User: The target is 2-amino-4-hydroxy-6-hydroxymethyldihydropteridine pyrophosphokinase from Flavobacteriales.

Target sequence: MEKELNKVVLSLGSNMGKRRENLTLAYRYVEKYIGKILQSSALYENPSQGFDSKNDFINSCIAIETTYQCREVLNKIHLIEQSMGRKRTTEGYEDRIIDIDIIFYRDQIVDEDGLKVPHPKYHERDFVLIPLKELNFLTDPRERFQASN

Starting minibinder: QRRNRPPRSKKEAKAMLKKAKKALKKKFKEGLSEEGIEAIDEAMDILMDIYDADGDEAMEPFYEDYKDLQ

Backbone model:
């Protein structure tokens, strides 16, 4: 009996240090610890298109398959982010090198403590929407229920 | 090559994480050195093995030490 493979869409971003290398390293960790990458978007540079952003981001989306449940994927993402998320200096500065969010997990709506999928704010962010459109991999299950509400 | 095996106990895992933290501190000015990345890779293997074996409850004792790497 074969294990079921869950289709997942992740959004990744980096705004500190060697941003392209950070994404490449994150892809490596995702494949090693979570699941195989089936598709990846182009990398998008977002140098302040938003009114509030002062940091240049590089963003992408990836489609993966995994045997893990959504909560397990989130926990592994948190470990990856923490291992990569701080740039240490002798002065103790805190930097965030990588952000990884679950955008979609299969056709599910998940609303648990500390885990909301589809990501509650992805509709508000062009740096997610633009790379996401390149994948055409999963759709938002909540949009199937948006009639006249 | 090194053993690339999970630790046999929580004490051994904690000691391995402390070594990774020490290696990180030794070489850092800005960003991660290659030695720091390798230490993080080893620590990640250990953490992922613990998580895969025993889930979230097994990870609780290590989150405090892991937060210090940040």
């Amino acid at each position: 009996m074969e294990k079921e493979l869950n289709k997942v869409v992740l959004s990744l971003g980096s705004n500190m240090g060697k941003r392209r290398e950070n994404l490449t390293l994150a892809y490596r960790y995702v494949e090693k610890y979570i699941g195989k990458i089936l598709q990846s978007s182009a990398l998008y540079e977002n140098p302040s298109q938003g009114f509030d952003s002062k940091n240049d981001f590089i963003n992408s989306c990836i489609a993966i398959e995994t045997t893990y449940q959504c909560r397990e994927v989130l926990n592994k993402i948190h470990l990856i982010e923490q291992s990569m998320g701080r740039k240490r200096t002798t002065e103790g500065y805190e930097d965030r090198i990588i952000d990884i969010d679950i955008i979609f997990y299969r056709d599910q709506i998940v609303d648990e403590d500390g885990l909301k999928v589809p990501h509650p704010k992805y509709h508000e962010r062009d740096f997610v929407l633009i790379p996401l459109k390149e994948l055409n991999f999963l759709t938002d299950p909540r949009e199937r229920f948006q009639a006249s509400n | 090559q090194r053993r690339n095996r999970p630790p046999r106990s929580k004490k051994e895992a904690k000691a391995m994480l402390k070594k990774a933290k020490k290696a990180l501190k030794k070489k850092f000015k800005e960003g991660l050195s290659e030695e720091g990345i390798e230490a993080i890779d080893e620590a990640m293997d250990i953490l992922m093995d613990i998580y895969d074996a025993d889930g979230d409850e097994a990870m609780e004792p290590f989150y405090e030490d892991y937060k210090d790497l940040q």

All structures and binding effects here are computed, not measured.

Would the first candidate, with binder mutations M44P, D54N and K67D, hurt the grip on the target?

Model: Yes, it is predicted to weaken binding. M44, in binder helix 2, rests against target Y33, I80 and S83, while D54 and K67 make no lasting contact. The candidate has no reliable pose, plausibly because proline disrupts that helix. The start remains the running best.

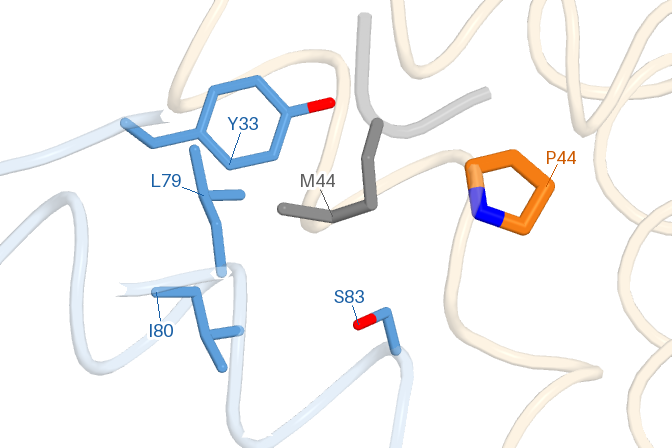
M44P laid onto the earlier pose near target Y33, L79, I80 and S83, with the old side chain gray, the new orange and target residues blue. Each close-up shows one of several predicted models, with close polar atoms joined by dashes; some don't hold up in repeat predictions, and the text doesn't count them.

User: How do G31E and D56N affect the thermodynamic favourability of binding?

Model: It goes down in the prediction. Binder G31, in a loop, grazes target R88, and D56, in helix 3, hydrogen-bonds to target N75. No dependable pose emerges. Losing glycine's flexibility or aspartate's charge could matter, and neither mutation is kept.

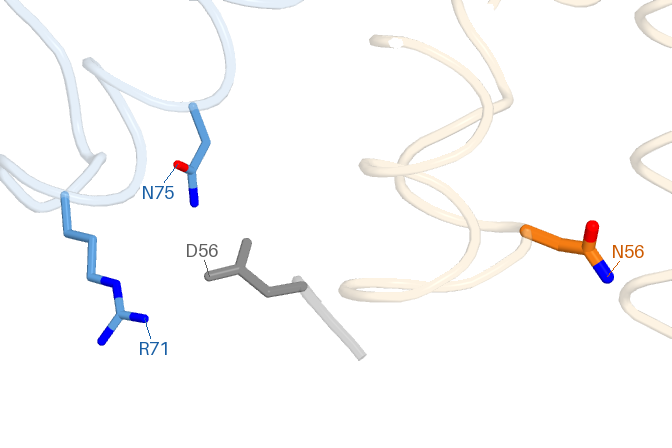
D56N laid onto the earlier pose near target R71 and N75.

User: Up, down, or flat: binding after M44V and Q70Y?

Model: Down, as modelled, so the start stays. The pose becomes uncertain. Valine is shorter than methionine and less suited to helices, so it may fill the patch around target Y33 poorly. However, the binder also replaces its terminal Q70, which hydrogen-bonds to target Q82.

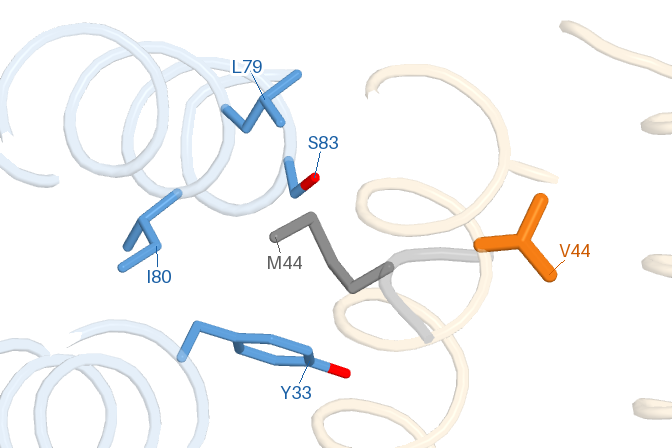
M44V with target Y33, L79, I80 and S83.

User: How would I40R, D41A and K67D change the interaction?

Model: They are predicted to strengthen it, making this the running best. In binder helix 2, I40 touches only target S83, whereas R40 lies against L25, S83 and M84. A41 gives up a salt bridge to target R28 and a hydrogen bond to Y29, and binder D67 has no steady contact. Arginine's longer reach may outweigh the losses, though its effect isn't isolated.

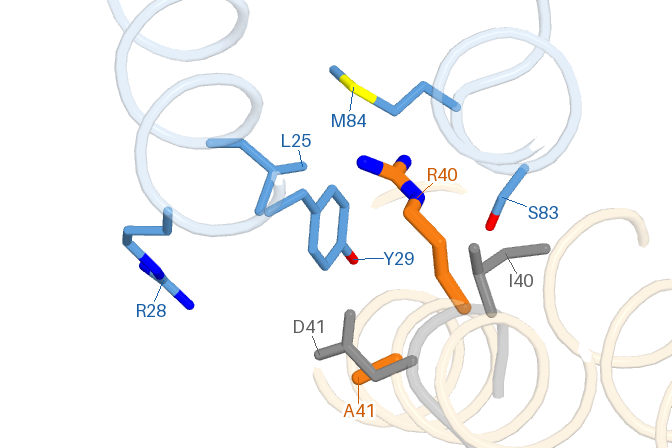
I40R and D41A with target L25, R28, Y29, S83 and M84.

User: Would adding M44L, D54N and D56E hurt the binder's grip?

Model: No, predicted binding improves greatly, and all three carry forward. L44 keeps the methionine's current contacts with target Y29, Y33, I80 and S83 and adds L79. Binder N54 makes no stable contact, and E56, like D56, only brushes target N75. Leucine, nonpolar and comfortable in helices, is the likeliest contributor on this largely hydrophobic patch.

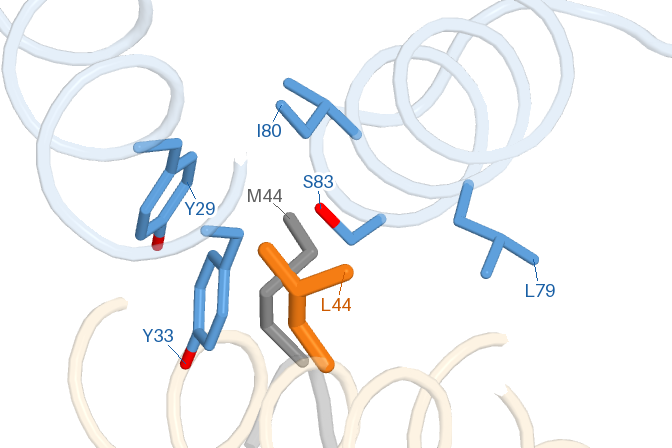
M44L with target Y29, Y33, L79, I80 and S83.

User: How is the favourability of binding affected by Y51E and Y66Q?

Model: It is predicted to go down, so both are dropped. Y51, in binder helix 2, lies against target E72, N75 and K76 and hydrogen-bonds to N75; glutamate barely reaches that surface. Binder position 66 only skims target Q82 either way, so losing the Y51 ring is the likelier cause.

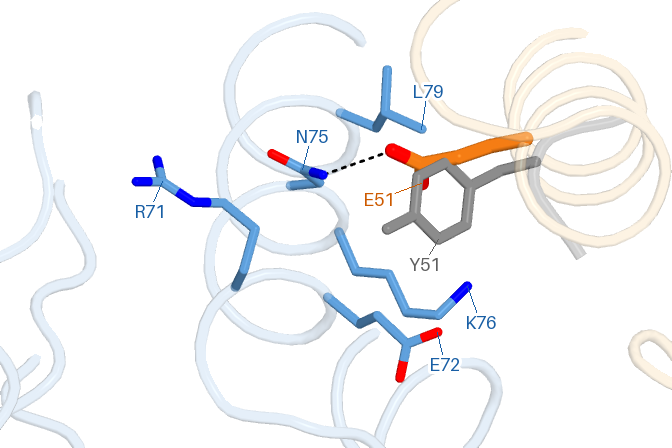
Y51E with target R71, E72, N75, K76 and L79.

User: Up, down, or flat after R2K and Y63F?

Model: Sharply down in the prediction, and the running best stands. Binder K2 sits closer against target Y68 than R2 does, and F63, in helix 3, keeps the tyrosine's contact with target L79 and adds Q82. Elsewhere, binder A41 loses target Y29, and binder D52 loses a hydrogen bond to target Y68. These shifts don't clearly explain so large a drop.

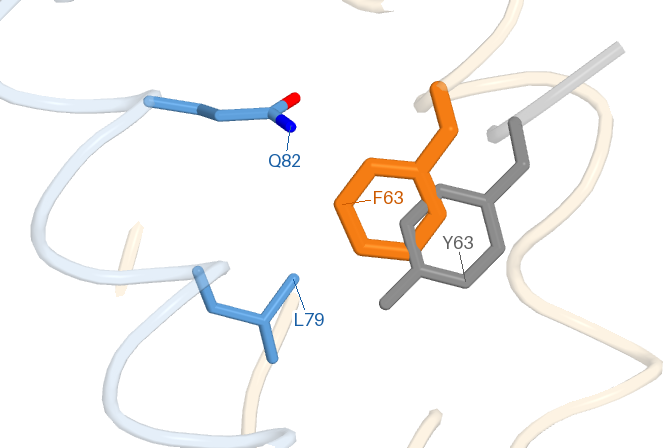
Y63F with target L79 and Q82.

User: How would E30H and M59L change the interaction?

Model: They are predicted to weaken it greatly, and neither is kept. Binder position 30, in helix 1, has no steady contact either way, and L59, in helix 3, touches target L79 just as methionine does. Methionine's flexibility may suit that spot, but the contacts leave the loss unexplained.

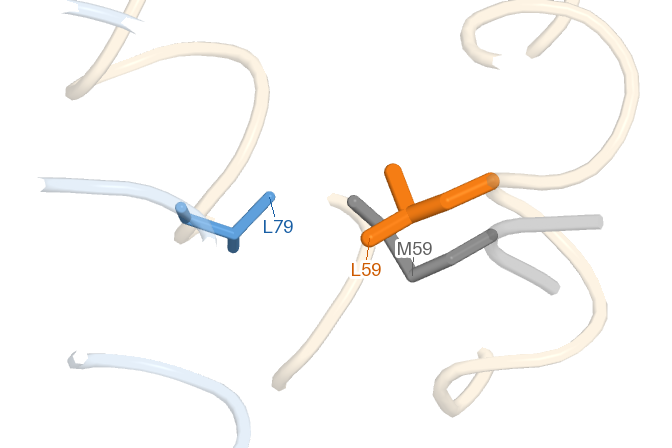
M59L with target L79.

User: Would N4D and Y66D hurt the binder's grip?

Model: No, predicted binding holds about steady, and the running best is unchanged. Binder loop position 4 makes no lasting contact, and D66 gives up only a glancing touch on target Q82. Y66 seems to contribute little in this design.

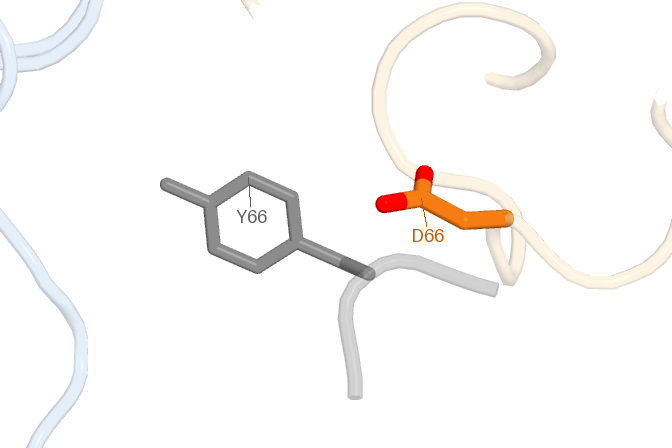
Y66D, with the old binder laid onto the new pose and no target residue close enough to draw.

User: How do E12Q and K27A affect the favourability of binding?

Model: It goes up, as computed, giving a new running best. Neither helix 1 position has a steady target contact before or after, so any effect is probably indirect. Binder L32 gains target K18, R40 gains target Y29, and Y66 hydrogen-bonds to the backbone of target Q82, while some contacts go, including binder L44 with target I80.

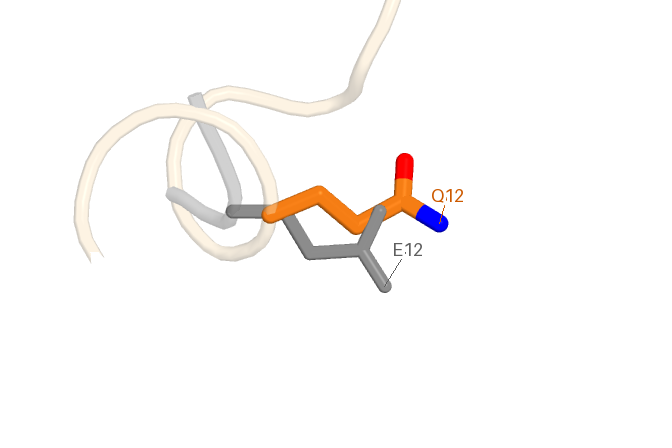
E12Q, with no target residue close enough to draw.

User: Up, down, or flat after L32T and L47I?

Model: Down, as predicted, so both are discarded. Binder loop residue L32 rests on target K18, while the smaller threonine merely grazes K18, E21 and N22. I47, in helix 2, settles against target L79, but binder L44 and M59 lose that residue. Isoleucine may be displacing useful contacts.

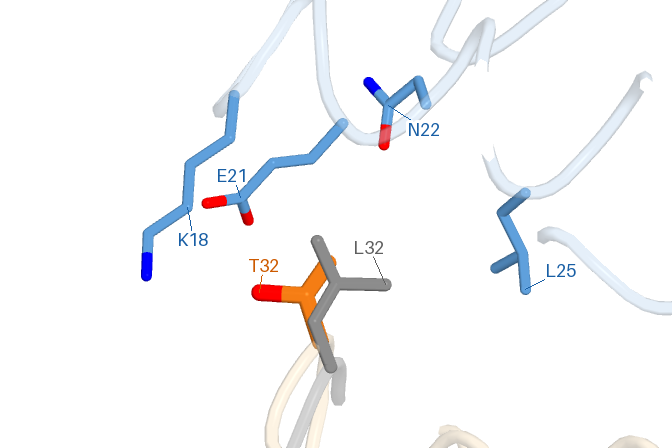
L32T with target K18, E21, N22 and L25.

User: How would L44I, D45E and L47Q change the interaction?

Model: They would weaken it greatly in the prediction, leaving the running best in place. Binder L44 covers target Y29, Y33, L79 and S83, while D45 forms a salt bridge with target K32 and hydrogen bonds with Y33. Binder L47 only brushes target L79. No trustworthy pose remains. Isoleucine's branching near the backbone or glutamate's extra length could spoil the fit.

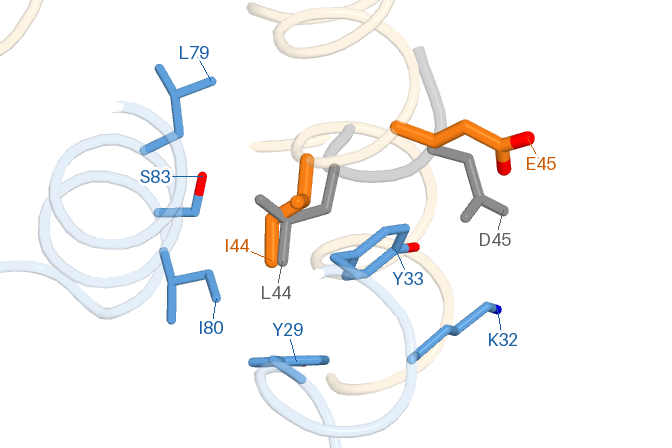
L44I and D45E with target Y29, K32, Y33, L79, I80 and S83.

User: Would L44N, D45G and Y66H hurt the binder's grip?

Model: Yes, predicted binding weakens greatly, and none is kept. N44 touches target Y33 and hydrogen-bonds to S83 but loses Y29 and L79. G45 retains only a backbone hydrogen bond to target Y33, forfeiting the K32 salt bridge. H66 loses hydrogen bonds to the backbone of target Q82 and R86. Nonpolar packing and charge pairing probably both suffer.

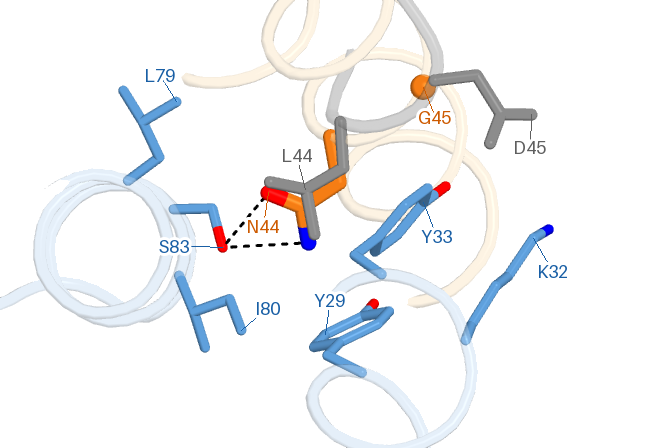
L44N and D45G with target Y29, K32, Y33, L79, I80 and S83.

User: How do L44V and F62H affect the favourability of binding?

Model: It falls steeply in the prediction, so the running best holds. Binder L44 and F62, the latter in helix 3, both press on target L79, and the candidate has no reliable pose. Valine's shorter reach and histidine's polarity may each suit this nonpolar surface poorly.

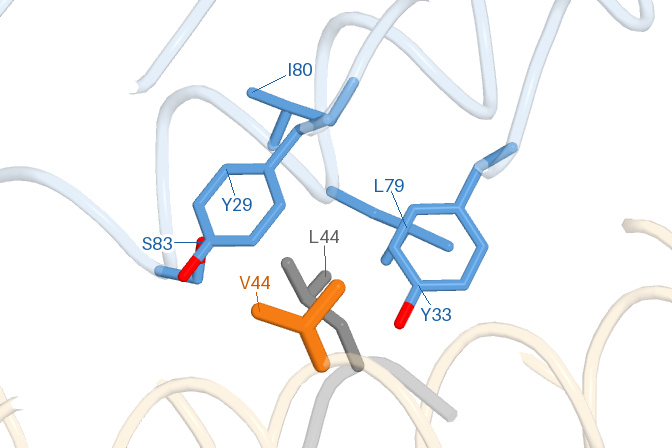
L44V with target Y29, Y33, L79, I80 and S83.

User: Up, down, or flat after A13V and A41D?

Model: Up, as modelled, and this becomes the running best. A41 offers just a backbone hydrogen bond to target Y33, whereas aspartate restores the salt bridge to R28 and hydrogen bond to Y29. Binder position 13, in helix 1, makes no steady contact. D41 is the likelier contributor, suggesting that the earlier gain came despite D41A.

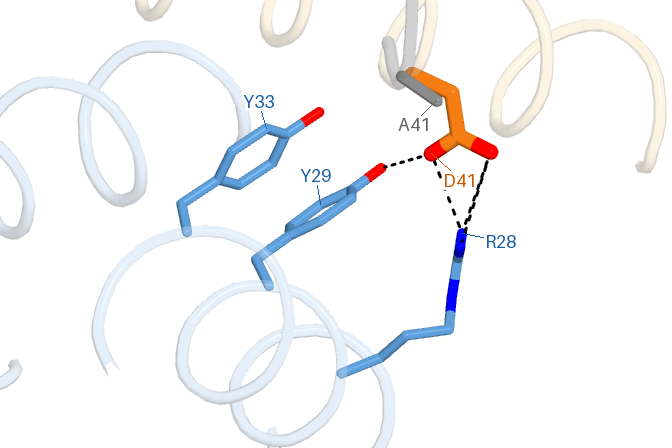
A41D with target R28, Y29 and Y33.

User: How would M59Q and F62L change the interaction?

Model: They are predicted to weaken it greatly, and both are dropped. Q59 still touches target L79 but is more polar, and L62 loses the contact that phenylalanine makes there. Binder Y66 and Q70 also lose hydrogen bonds to the backbone of target R86 and G85, respectively. Helix 3 may need substantial nonpolar cover over target L79 to stay seated.

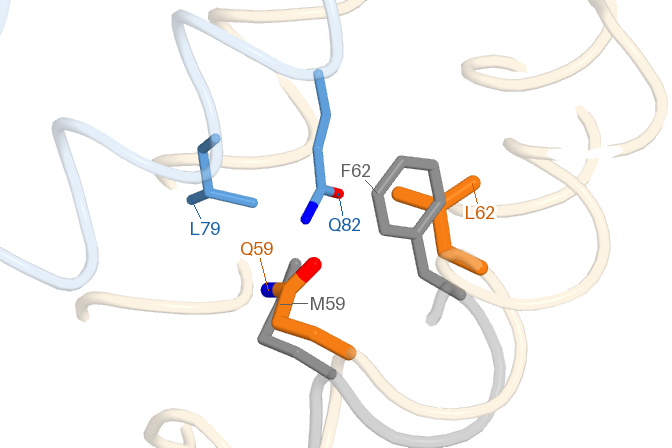
M59Q and F62L with target L79 and Q82.

User: Which design is best overall, and what does this target want?

Model: The best carries E12Q, A13V, K27A, I40R, M44L, D54N, D56E and K67D, with D41 restored. Its modelled interface is confident, and its predicted binding is far better than the start's.

Final sequence: QRRNRPPRSKKQVKAMLKKAKKALKKAFKEGLSEEGIEARDEALDILMDIYDANGEEAMEPFYEDYDDLQ

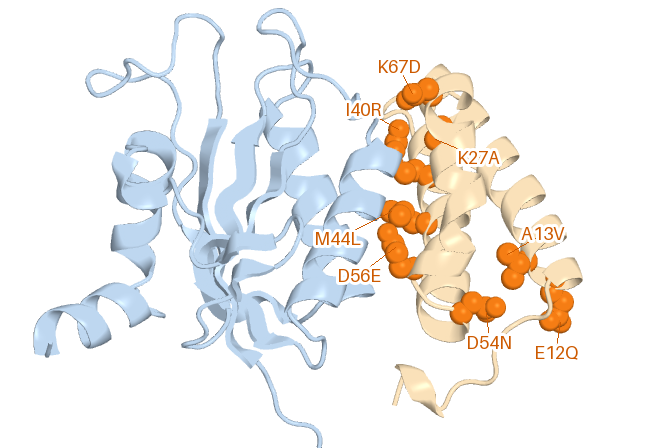
The final complex, with the target pale blue, the binder pale orange and side chains that differ from the start as orange spheres.

The predictions favor a nonpolar centre: binder L44 and M48 against the patch around target Y33 and L79, with M59, F62 and Y63 also covering L79. Around it, they favor a long arginine at binder position 40 beside target Y29, S83 and M84, and tyrosine at 51 against target N75 and K76. Binder D41, D45 and D52 pair with the target's positive R28, K32 and K76, respectively. At the edges, binder R2 and R3 pair with target E72, while Y66 and Q70 hydrogen-bond to the target's backbone.

The predictions argue against proline, valine, isoleucine or asparagine at binder position 44, and against replacing D45, Y51, M59 or F62. Even conservative swaps such as M59L and Y63F appear in much poorer candidates. Since every candidate combines mutations, each single-residue preference remains an inference.